Designing an antibody fragment against ATG12

The target is the ubiquitin-like protein ATG12 from Caenorhabditis: MTLPKSTKATPKIPTKTVTLRLKSTTTEIIIRNKEYEVKETDTVAMFLKRIHKEYSLKSDQSLFMYIDGSFSPALDVTFETLAKNYAVRTTGKDIIEFLCNLTPSKG

The starting antibody Fv, with each chain numbered sequentially, is: VH: QVQLQQSGAELVKPGASVKISCKASGVDFLYRHMNWVKQRPGKGLEWIGQIRPKNGFTNYNGKFKGKATLTADKSSSTAYMQLSSLSSEDSAVYFCARRGEDQPGNLLSYWGQGTSVTVSS VL: DIQMTQTTSSLSASLGDRVTISCRASQDVHFLLNWYQQKPDGTVKLLIYYASNLQSGVPSRFSGSGSGTDYSLTISNLEQEDIATYFCQQTFGISPTFGGGTKLEIK

Predicted starting complex, target first:
Amino acid sequence: MTLPKSTKATPKIPTKTVTLRLKSTTTEIIIRNKEYEVKETDTVAMFLKRIHKEYSLKSDQSLFMYIDGSFSPALDVTFETLAKNYAVRTTGKDIIEFLCNLTPSKG
Amino acid sequence: QVQLQQSGAELVKPGASVKISCKASGVDFLYRHMNWVKQRPGKGLEWIGQIRPKNGFTNYNGKFKGKATLTADKSSSTAYMQLSSLSSEDSAVYFCARRGEDQPGNLLSYWGQGTSVTVSS
Amino acid sequence: DIQMTQTTSSLSASLGDRVTISCRASQDVHFLLNWYQQKPDGTVKLLIYYASNLQSGVPSRFSGSGSGTDYSLTISNLEQEDIATYFCQQTFGISPTFGGGTKLEIK
């Protein structure tokens, strides 16, 4: 692991984060049932870029993410906005649940 | 366990309004959407819309905008649907439905018993 | 809106038969396809979610398959209690939509 995980920046105003839970429609992808922390100011596009890099997805692969199992949010939407309207509460914290699948980019 | 108890059958006149209820128990009412579904006799199922009780956020099927109004009362764990300007096409059974706690996404795992609305001529 | 077509509106079969009910979407729904059972008394329950996942409490003689625009529900070893109307539903689009239903009767 080469990612910086610095906690040296300890301001009095904590950076708000949102927990994302990813589940897959099939067993074909490796992100099944994994949780991620993101900043509430992060966008869907930023997270997708992170996931493509983390899992070394090829250019002919597309990861589709669906909130509430029904729609794919716009790429420029922040997780603050998504959490306000779609977060669920389990074990005392707010979580945004995404259903994911990996398909070839065929259109 | 999750139970969705709907209000009883309604017989109403054309042009009137009706409000039906769906009381949830055994479930986290606030954070998960309550869905409403219409079924006319001999026809399939039509999704009307959904409401998130915590903040009142709603999504409607465009076909039902102006016809249906979804609300929720947090203190009684009860969702409501009001139908306005009733006509014979509104005669149907109406269901509330929502997901289970351990299900992914917004699946309709639990259904109310249905409320029959009959618009008499 | 995405249209869901169940071309067979009613189907008769014998106890013990294997029955397949088809559902076609007007566009690719990315496995976001569910199956519901409505008994003659009007009660509705979820059978299969996301194309092939069996809902808890549903007998294993029910199975789902398909991809893209074409999906199927299969009932092996048909039983008397399986007299019902079966609806497919997509949740890929902004508005979930249902097929017209397939009424299953026992000869």

Every structure here, and every gain or loss in binding, is a computational estimate rather than a measurement.

Could heavy Phe57Val/Arg99Asn with light Phe31His boost predicted affinity for the target? No, it likely reduces binding. In the starting design, heavy Phe57 in CDR-H2 rests against target Asn85 and Tyr86, heavy Arg99 in CDR-H3 forms a salt bridge with target Glu97, and light Phe31 grazes target Asn101. The variant cannot be placed reliably on the target. Losing an aromatic surface and a positive charge may both matter.

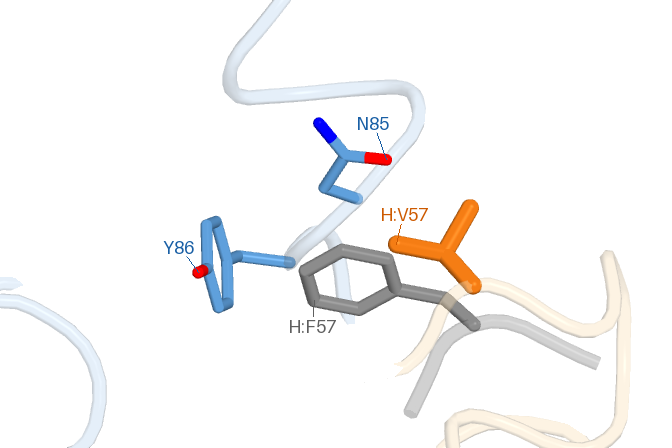
Heavy Phe57Val beside target Asn85 and Tyr86, with the old side chain gray, the new one orange and target residues blue. Each close-up shows one of several predicted models, with close polar atoms joined by dashes; the text counts only contacts that most of the models share.

What does heavy Pro104Ser/Asn106Lys do to predicted binding? It improves it. In CDR-H3, Asn106 lay against target Asp68, sharing a backbone hydrogen bond, whereas Lys106 hydrogen-bonds to target Ser70. Position 104 makes only light contact before and after. Heavy His33 and Asp102 gain hydrogen bonds to target Asn85 and Lys23, respectively. Removing proline may let the loop resettle, and lysine may suit the acidic Asp68 nearby. Both mutations enter the parent sequence, the best design so far.

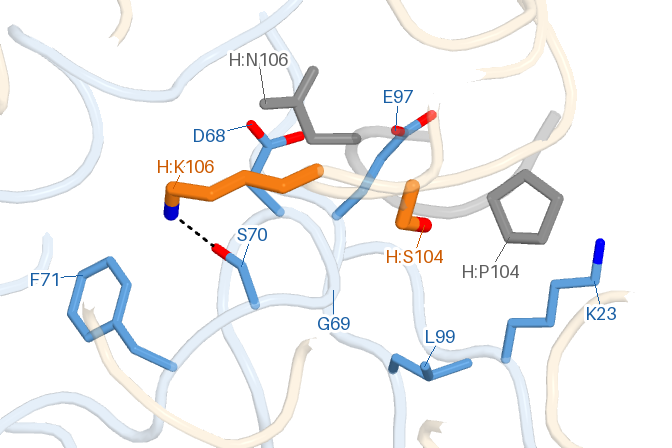
Heavy Pro104Ser/Asn106Lys near target Asp68, Gly69 and Ser70.

Does heavy His33Ile with light Tyr50Trp weaken or strengthen the modelled association? It weakens it greatly. Heavy His33 in CDR-H1 touches target Tyr86 and hydrogen-bonds to the backbone of Asn85, while light Tyr50 in CDR-L2 covers target Leu99. No dependable complex emerges. Isoleucine lacks histidine's flat ring and tryptophan needs more room than tyrosine, so either could be responsible.

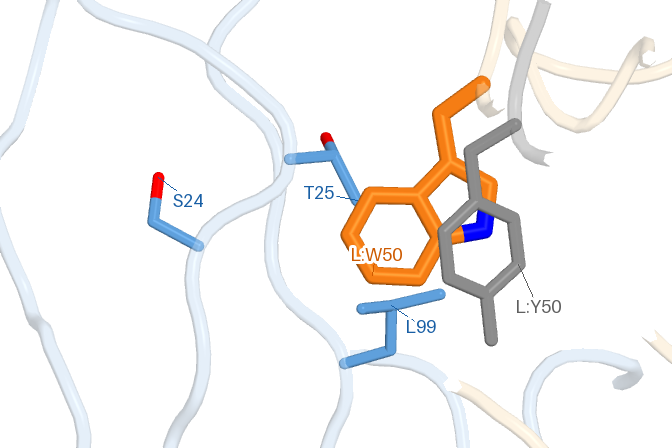
Light Tyr50Trp near target Thr25 and Leu99.

Could heavy Asn55His/Phe57His with light Thr91Tyr raise predicted affinity? No, it likely lowers it sharply. Heavy Asn55 hydrogen-bonds to target Asn85 and the backbone of Lys84, beside the Phe57 contact. Light Thr91 in CDR-L3 hydrogen-bonds to the backbone of target Gly69. The variant's position is uncertain, but rings in place of these small polar side chains may spoil closely spaced bonds.

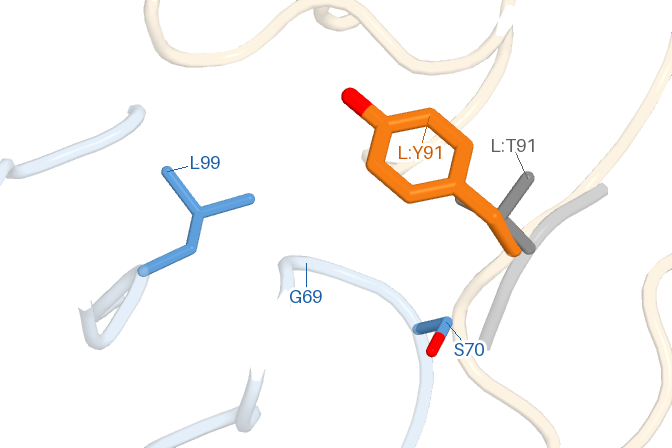
Light Thr91Tyr, overlaid on the parent's pose, near target Gly69 and Ser70.

How does heavy Tyr31Asn/Phe57Ile/Gly105Tyr affect expected binding? It impairs it severely. Heavy Tyr31 in CDR-H1 lies along target Val88 and Arg89 and hydrogen-bonds to the latter, while heavy Gly105 shares a backbone hydrogen bond with target Asp68. The variant has no convincing binding mode. It removes the rings at 31 and 57 and adds bulk to CDR-H3, and these effects cannot be separated.

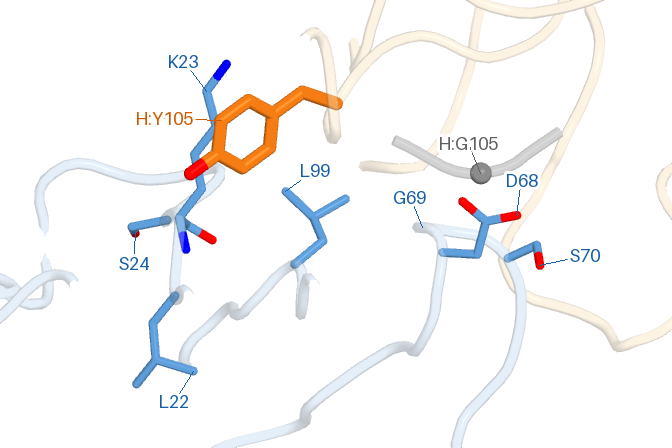
Heavy Gly105Tyr, overlaid on the parent's pose, near target Lys23, Asp68 and Leu99.

Is heavy Asn55His with light Tyr50Val predicted to weaken or strengthen the association? It weakens it greatly. The pair replaces both the amide that bonds to target Lys84 and Asn85 and the ring that covers target Leu99. Valine is hydrophobic but has much less reach than tyrosine. With no trustworthy complex to inspect, neither mutation can be singled out.

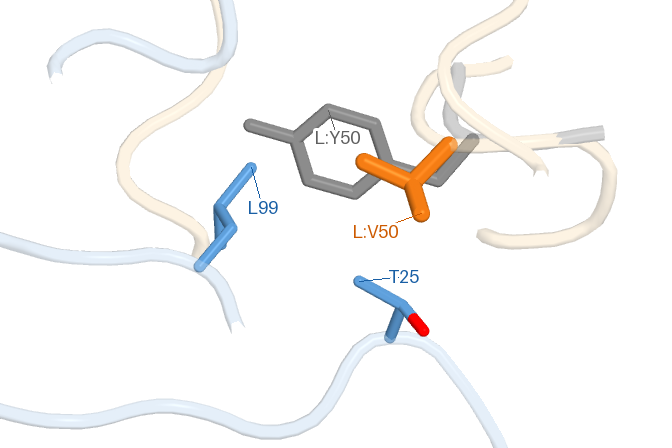
Light Tyr50Val near target Thr25 and Leu99.

Could heavy Tyr31Trp/Asn55Glu with light Thr91His boost modelled affinity? No, it likely cuts it steeply. The original residues hydrogen-bond to target Arg89, Lys84 and Asn85, and Gly69, and the variant finds no clear placement. Tryptophan lacks tyrosine's hydroxyl, and charged glutamate cannot donate a hydrogen bond to a backbone carbonyl as asparagine can. Either might contribute, as might the bulkier histidine.

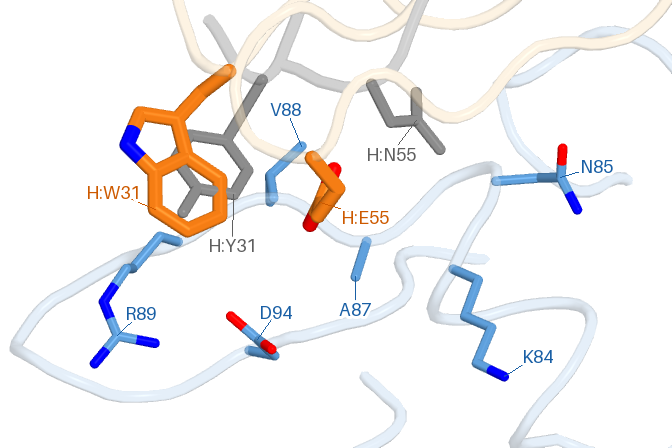
Heavy Tyr31Trp/Asn55Glu near target Lys84, Asn85, Val88 and Arg89.

What does heavy His33Phe do to predicted binding? It improves it. Phenylalanine gives up histidine's hydrogen bond to the backbone of target Asn85, but keeps the contact with Tyr86 and also reaches Asp68. Neighbouring heavy Arg32 gains a salt bridge with target Glu97. As the only mutation, Phe33 earns the credit, which suggests that a flat, nonpolar ring is worth more here than the hydrogen bond. It joins the parent sequence.

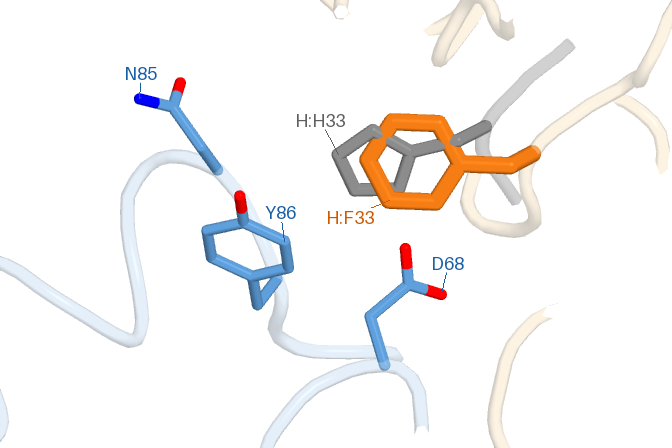
Heavy His33Phe beside target Asp68, Asn85 and Tyr86.

Does heavy Asp102Tyr with light Leu32Phe/Ile94Met weaken or strengthen the computed association? It weakens it greatly. In the parent, heavy Asp102 makes a backbone hydrogen bond to target Lys23, light Leu32 in CDR-L1 sits against target Tyr66 and Leu99, and light Ile94 in CDR-L3 brushes target Ser70. The variant cannot be positioned with confidence. The added rings may crowd the interface, though no contacts confirm this.

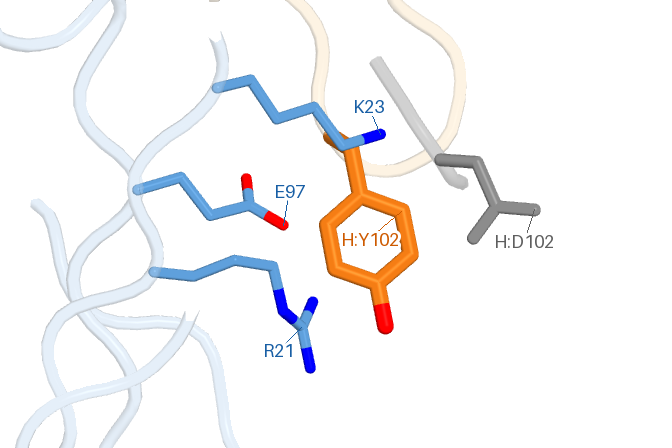
Heavy Asp102Tyr, overlaid on the parent's pose, near target Arg21, Lys23 and Glu97.

Could heavy Gly105Tyr with light Leu32Phe/Ile94Met raise predicted affinity? No, it likely lowers it sharply. Heavy Gly105 now only skims target Asp68 and Gly69, while light Leu32 and Ile94 sit as before. Again no reliable complex forms. Glycine permits backbone shapes that tyrosine disfavors, so this version of CDR-H3 may struggle to accommodate the swap.

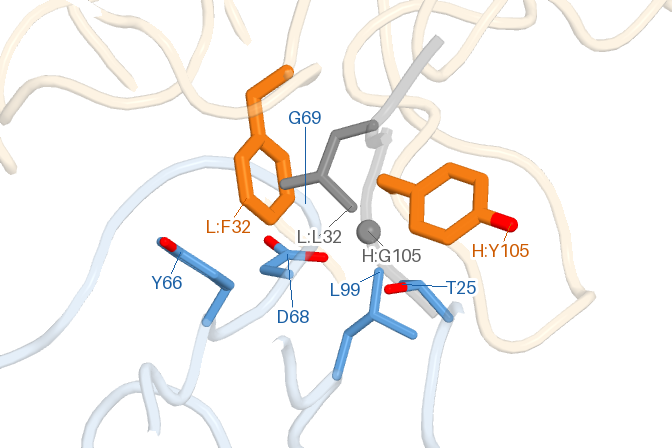
Heavy Gly105Tyr and light Leu32Phe near target Tyr66, Asp68, Gly69 and Leu99.

How does heavy Asn55Thr with light Thr91Ile/Phe92Pro affect expected binding? It impairs it. Light Ile91 fits more closely against target Gly69 and Ser70 than threonine did, and light Gly93 gains a backbone hydrogen bond with Ser70. However, light Pro92 abandons phenylalanine's contact with target Tyr66, and heavy Thr55 loses asparagine's bonds to target Lys84 and Asn85. Heavy Arg52 also loses its bonds to those residues, and heavy Tyr31 its bond to target Arg89. These losses probably outweigh the gains in CDR-L3.

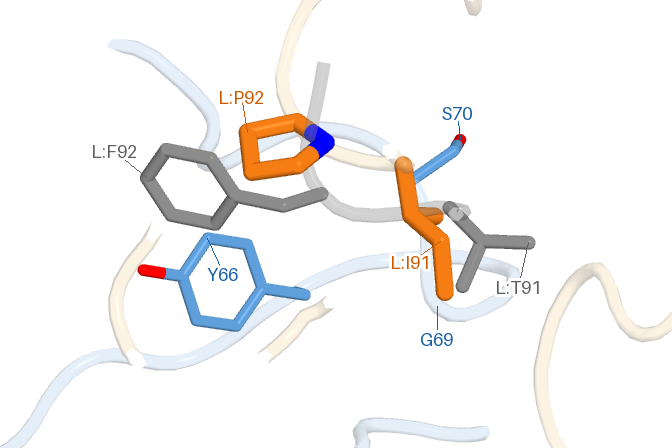
Light Thr91Ile/Phe92Pro near target Tyr66, Gly69 and Ser70.

Is light Phe92Arg/Ile94Met/Pro96Thr predicted to weaken or strengthen the association? It strengthens it. Arg92 only grazes target Tyr66, where phenylalanine sat snugly, but light His30 gains a hydrogen bond to that tyrosine. Met94 reaches target Phe71, whereas isoleucine merely brushed Ser70. Position 96 has no lasting contact either way, and heavy Arg32 loses its salt bridge. Flexible methionine against an aromatic ring is a plausible source of the gain, though it is not isolated. All three mutations pass into the parent sequence.

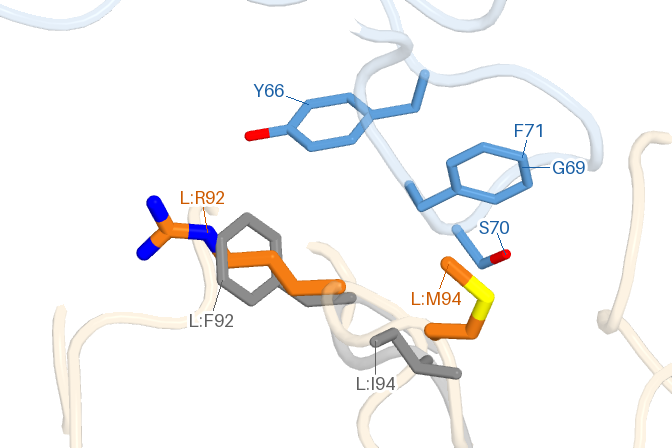
Light Phe92Arg/Ile94Met near target Tyr66, Ser70 and Phe71.

Could heavy Gly105Tyr with light Leu32Phe boost modelled affinity in this parent? No, it likely reduces it greatly. Heavy Gly105 lies by target Asp68 and Gly69, and light Leu32 spans target Tyr66 and Leu99. Enlarging both leaves no credible placement, perhaps because the surrounding loops cannot adjust to the extra volume.

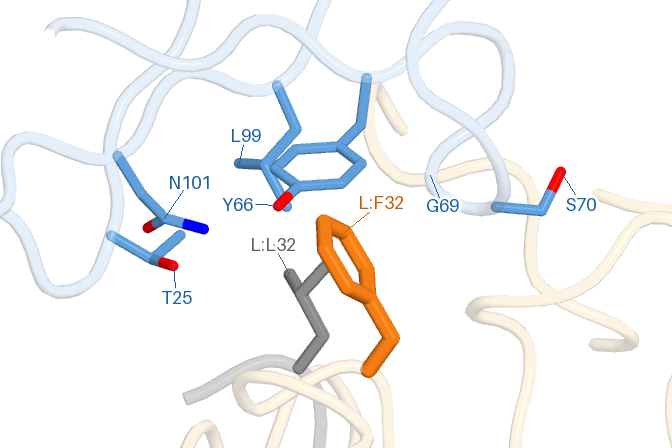
Light Leu32Phe near target Tyr66 and Leu99.

What does heavy Gly105Tyr alone do to predicted binding? It impairs it severely. Tyrosine trades glycine's light touch on target Asp68 and Gly69 for firm contact with Lys23 and Leu99, and heavy Arg32 regains its salt bridge. Yet heavy Phe33 loses contact with target Asp68, heavy Gln50 loses its hydrogen bond to that residue, and light Tyr50 leaves target Thr25. In this parent, the ring seems to gain its contacts by disturbing others.

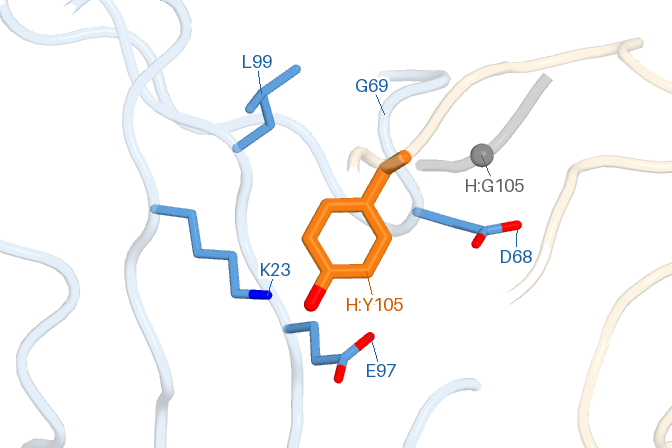
Heavy Gly105Tyr near target Lys23, Asp68 and Leu99, with the parent overlaid on the variant's pose.

Does heavy Gly105Tyr with light Tyr50Val weaken or strengthen the computed association? It weakens it greatly. Heavy Tyr105 reaches target Leu99, while light Val50 keeps tyrosine's contact with target Thr25 but gives up Leu99. The Arg32 salt bridge returns, but heavy Arg52 and Asn55 lose hydrogen bonds to target Asn85, and heavy Asn59 loses its bond to Tyr86. Shrinking light residue 50 apparently does not offset the cost of Tyr105.

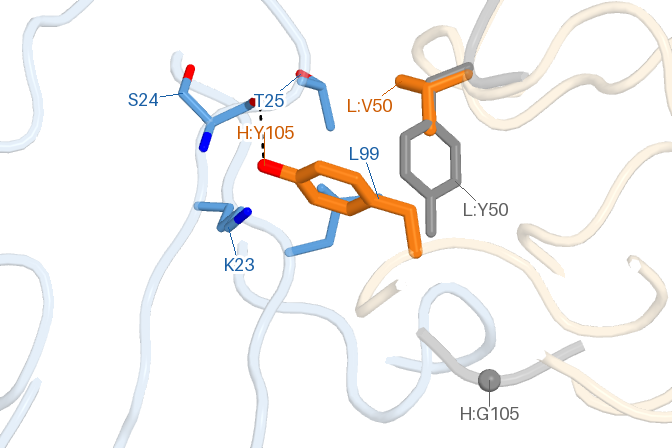
Heavy Gly105Tyr and light Tyr50Val near target Thr25 and Leu99, with the parent overlaid on the variant's pose.

Could heavy Gly100Ser/Gly105Tyr with light Leu32Phe raise predicted affinity? Yes, it likely does. Heavy Tyr105 covers target Leu99, and light Phe32 keeps leucine's contact with Tyr66 while ceding Leu99. Heavy Arg99 switches its salt bridge from target Glu97 to Asp68 and also bonds to that residue's backbone, and heavy Lys106 settles against target Gly69. The hydrogen bonds from heavy Asn59 and Asp102 are lost. The same parent fared far worse with just Gly105Tyr and Leu32Phe, so Gly100Ser makes the difference in this combination. Neither glycine nor serine at 100 steadily touches the target, so serine may act by shaping CDR-H3 to accommodate the rings. All three mutations are kept.

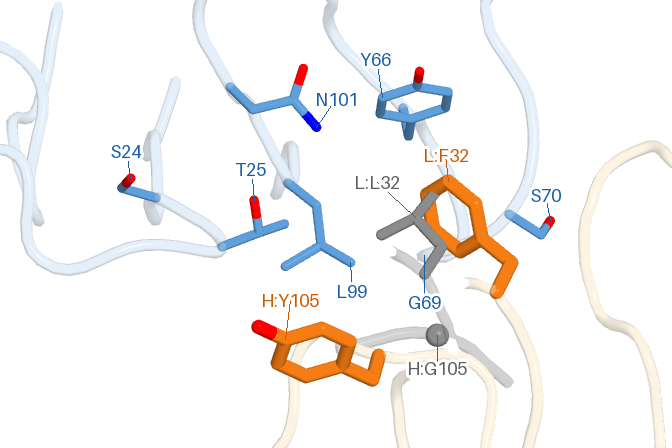
Heavy Gly105Tyr and light Leu32Phe near target Tyr66, Gly69 and Leu99.

This design is the best overall, with a confidently modelled interface and far better predicted binding than the start. It carries heavy His33Phe/Gly100Ser/Pro104Ser/Gly105Tyr/Asn106Lys and light Leu32Phe/Phe92Arg/Ile94Met/Pro96Thr.

Its sequence is: VH: QVQLQQSGAELVKPGASVKISCKASGVDFLYRFMNWVKQRPGKGLEWIGQIRPKNGFTNYNGKFKGKATLTADKSSSTAYMQLSSLSSEDSAVYFCARRSEDQSYKLLSYWGQGTSVTVSS VL: DIQMTQTTSSLSASLGDRVTISCRASQDVHFFLNWYQQKPDGTVKLLIYYASNLQSGVPSRFSGSGSGTDYSLTISNLEQEDIATYFCQQTRGMSTTFGGGTKLEIK

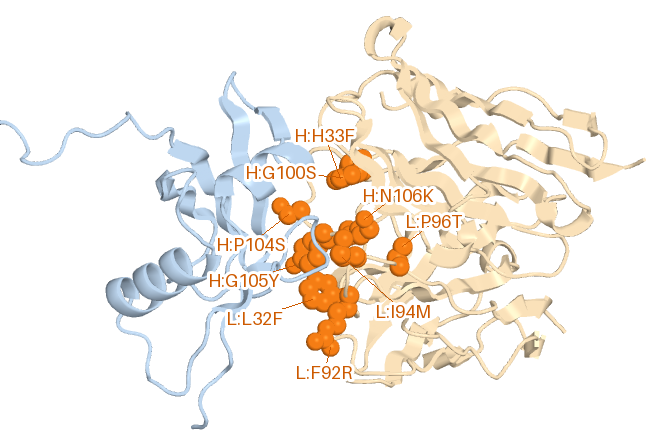
The final complex, with the target pale blue, the binder pale orange and side chains changed from the start shown as orange spheres.

Along target Lys84 to Arg89, the predictions favor hydrogen-bond donors flanked by aromatic rings. Heavy Arg52 and Asn55 bond to the helical Lys84 and Asn85, heavy Phe33 and Phe57 meet Tyr86, and heavy Tyr31 lies along Val88 and Arg89. Every variant replacing Tyr31, Asn55 or Phe57 fares worse, although always alongside other mutations.

At the target's acidic residues, the predictions favor positive charge: heavy Arg99 and Lys106 at Asp68, supported by polar Gln50, and heavy Arg32 at Glu97. Hydrophobic side chains suit the remaining patches, with heavy Tyr105 on target Leu99, light Phe32 on Tyr66, light Met94 on Phe71 and light Tyr50 on Thr25.

The predictions argue against disturbing the hydrogen bonds around target Asn85, against replacing light Tyr50 or Thr91 in the combinations tried, and against adding bulk without regard to loop shape. Heavy Tyr105 is favored only together with heavy Ser100 and light Phe32.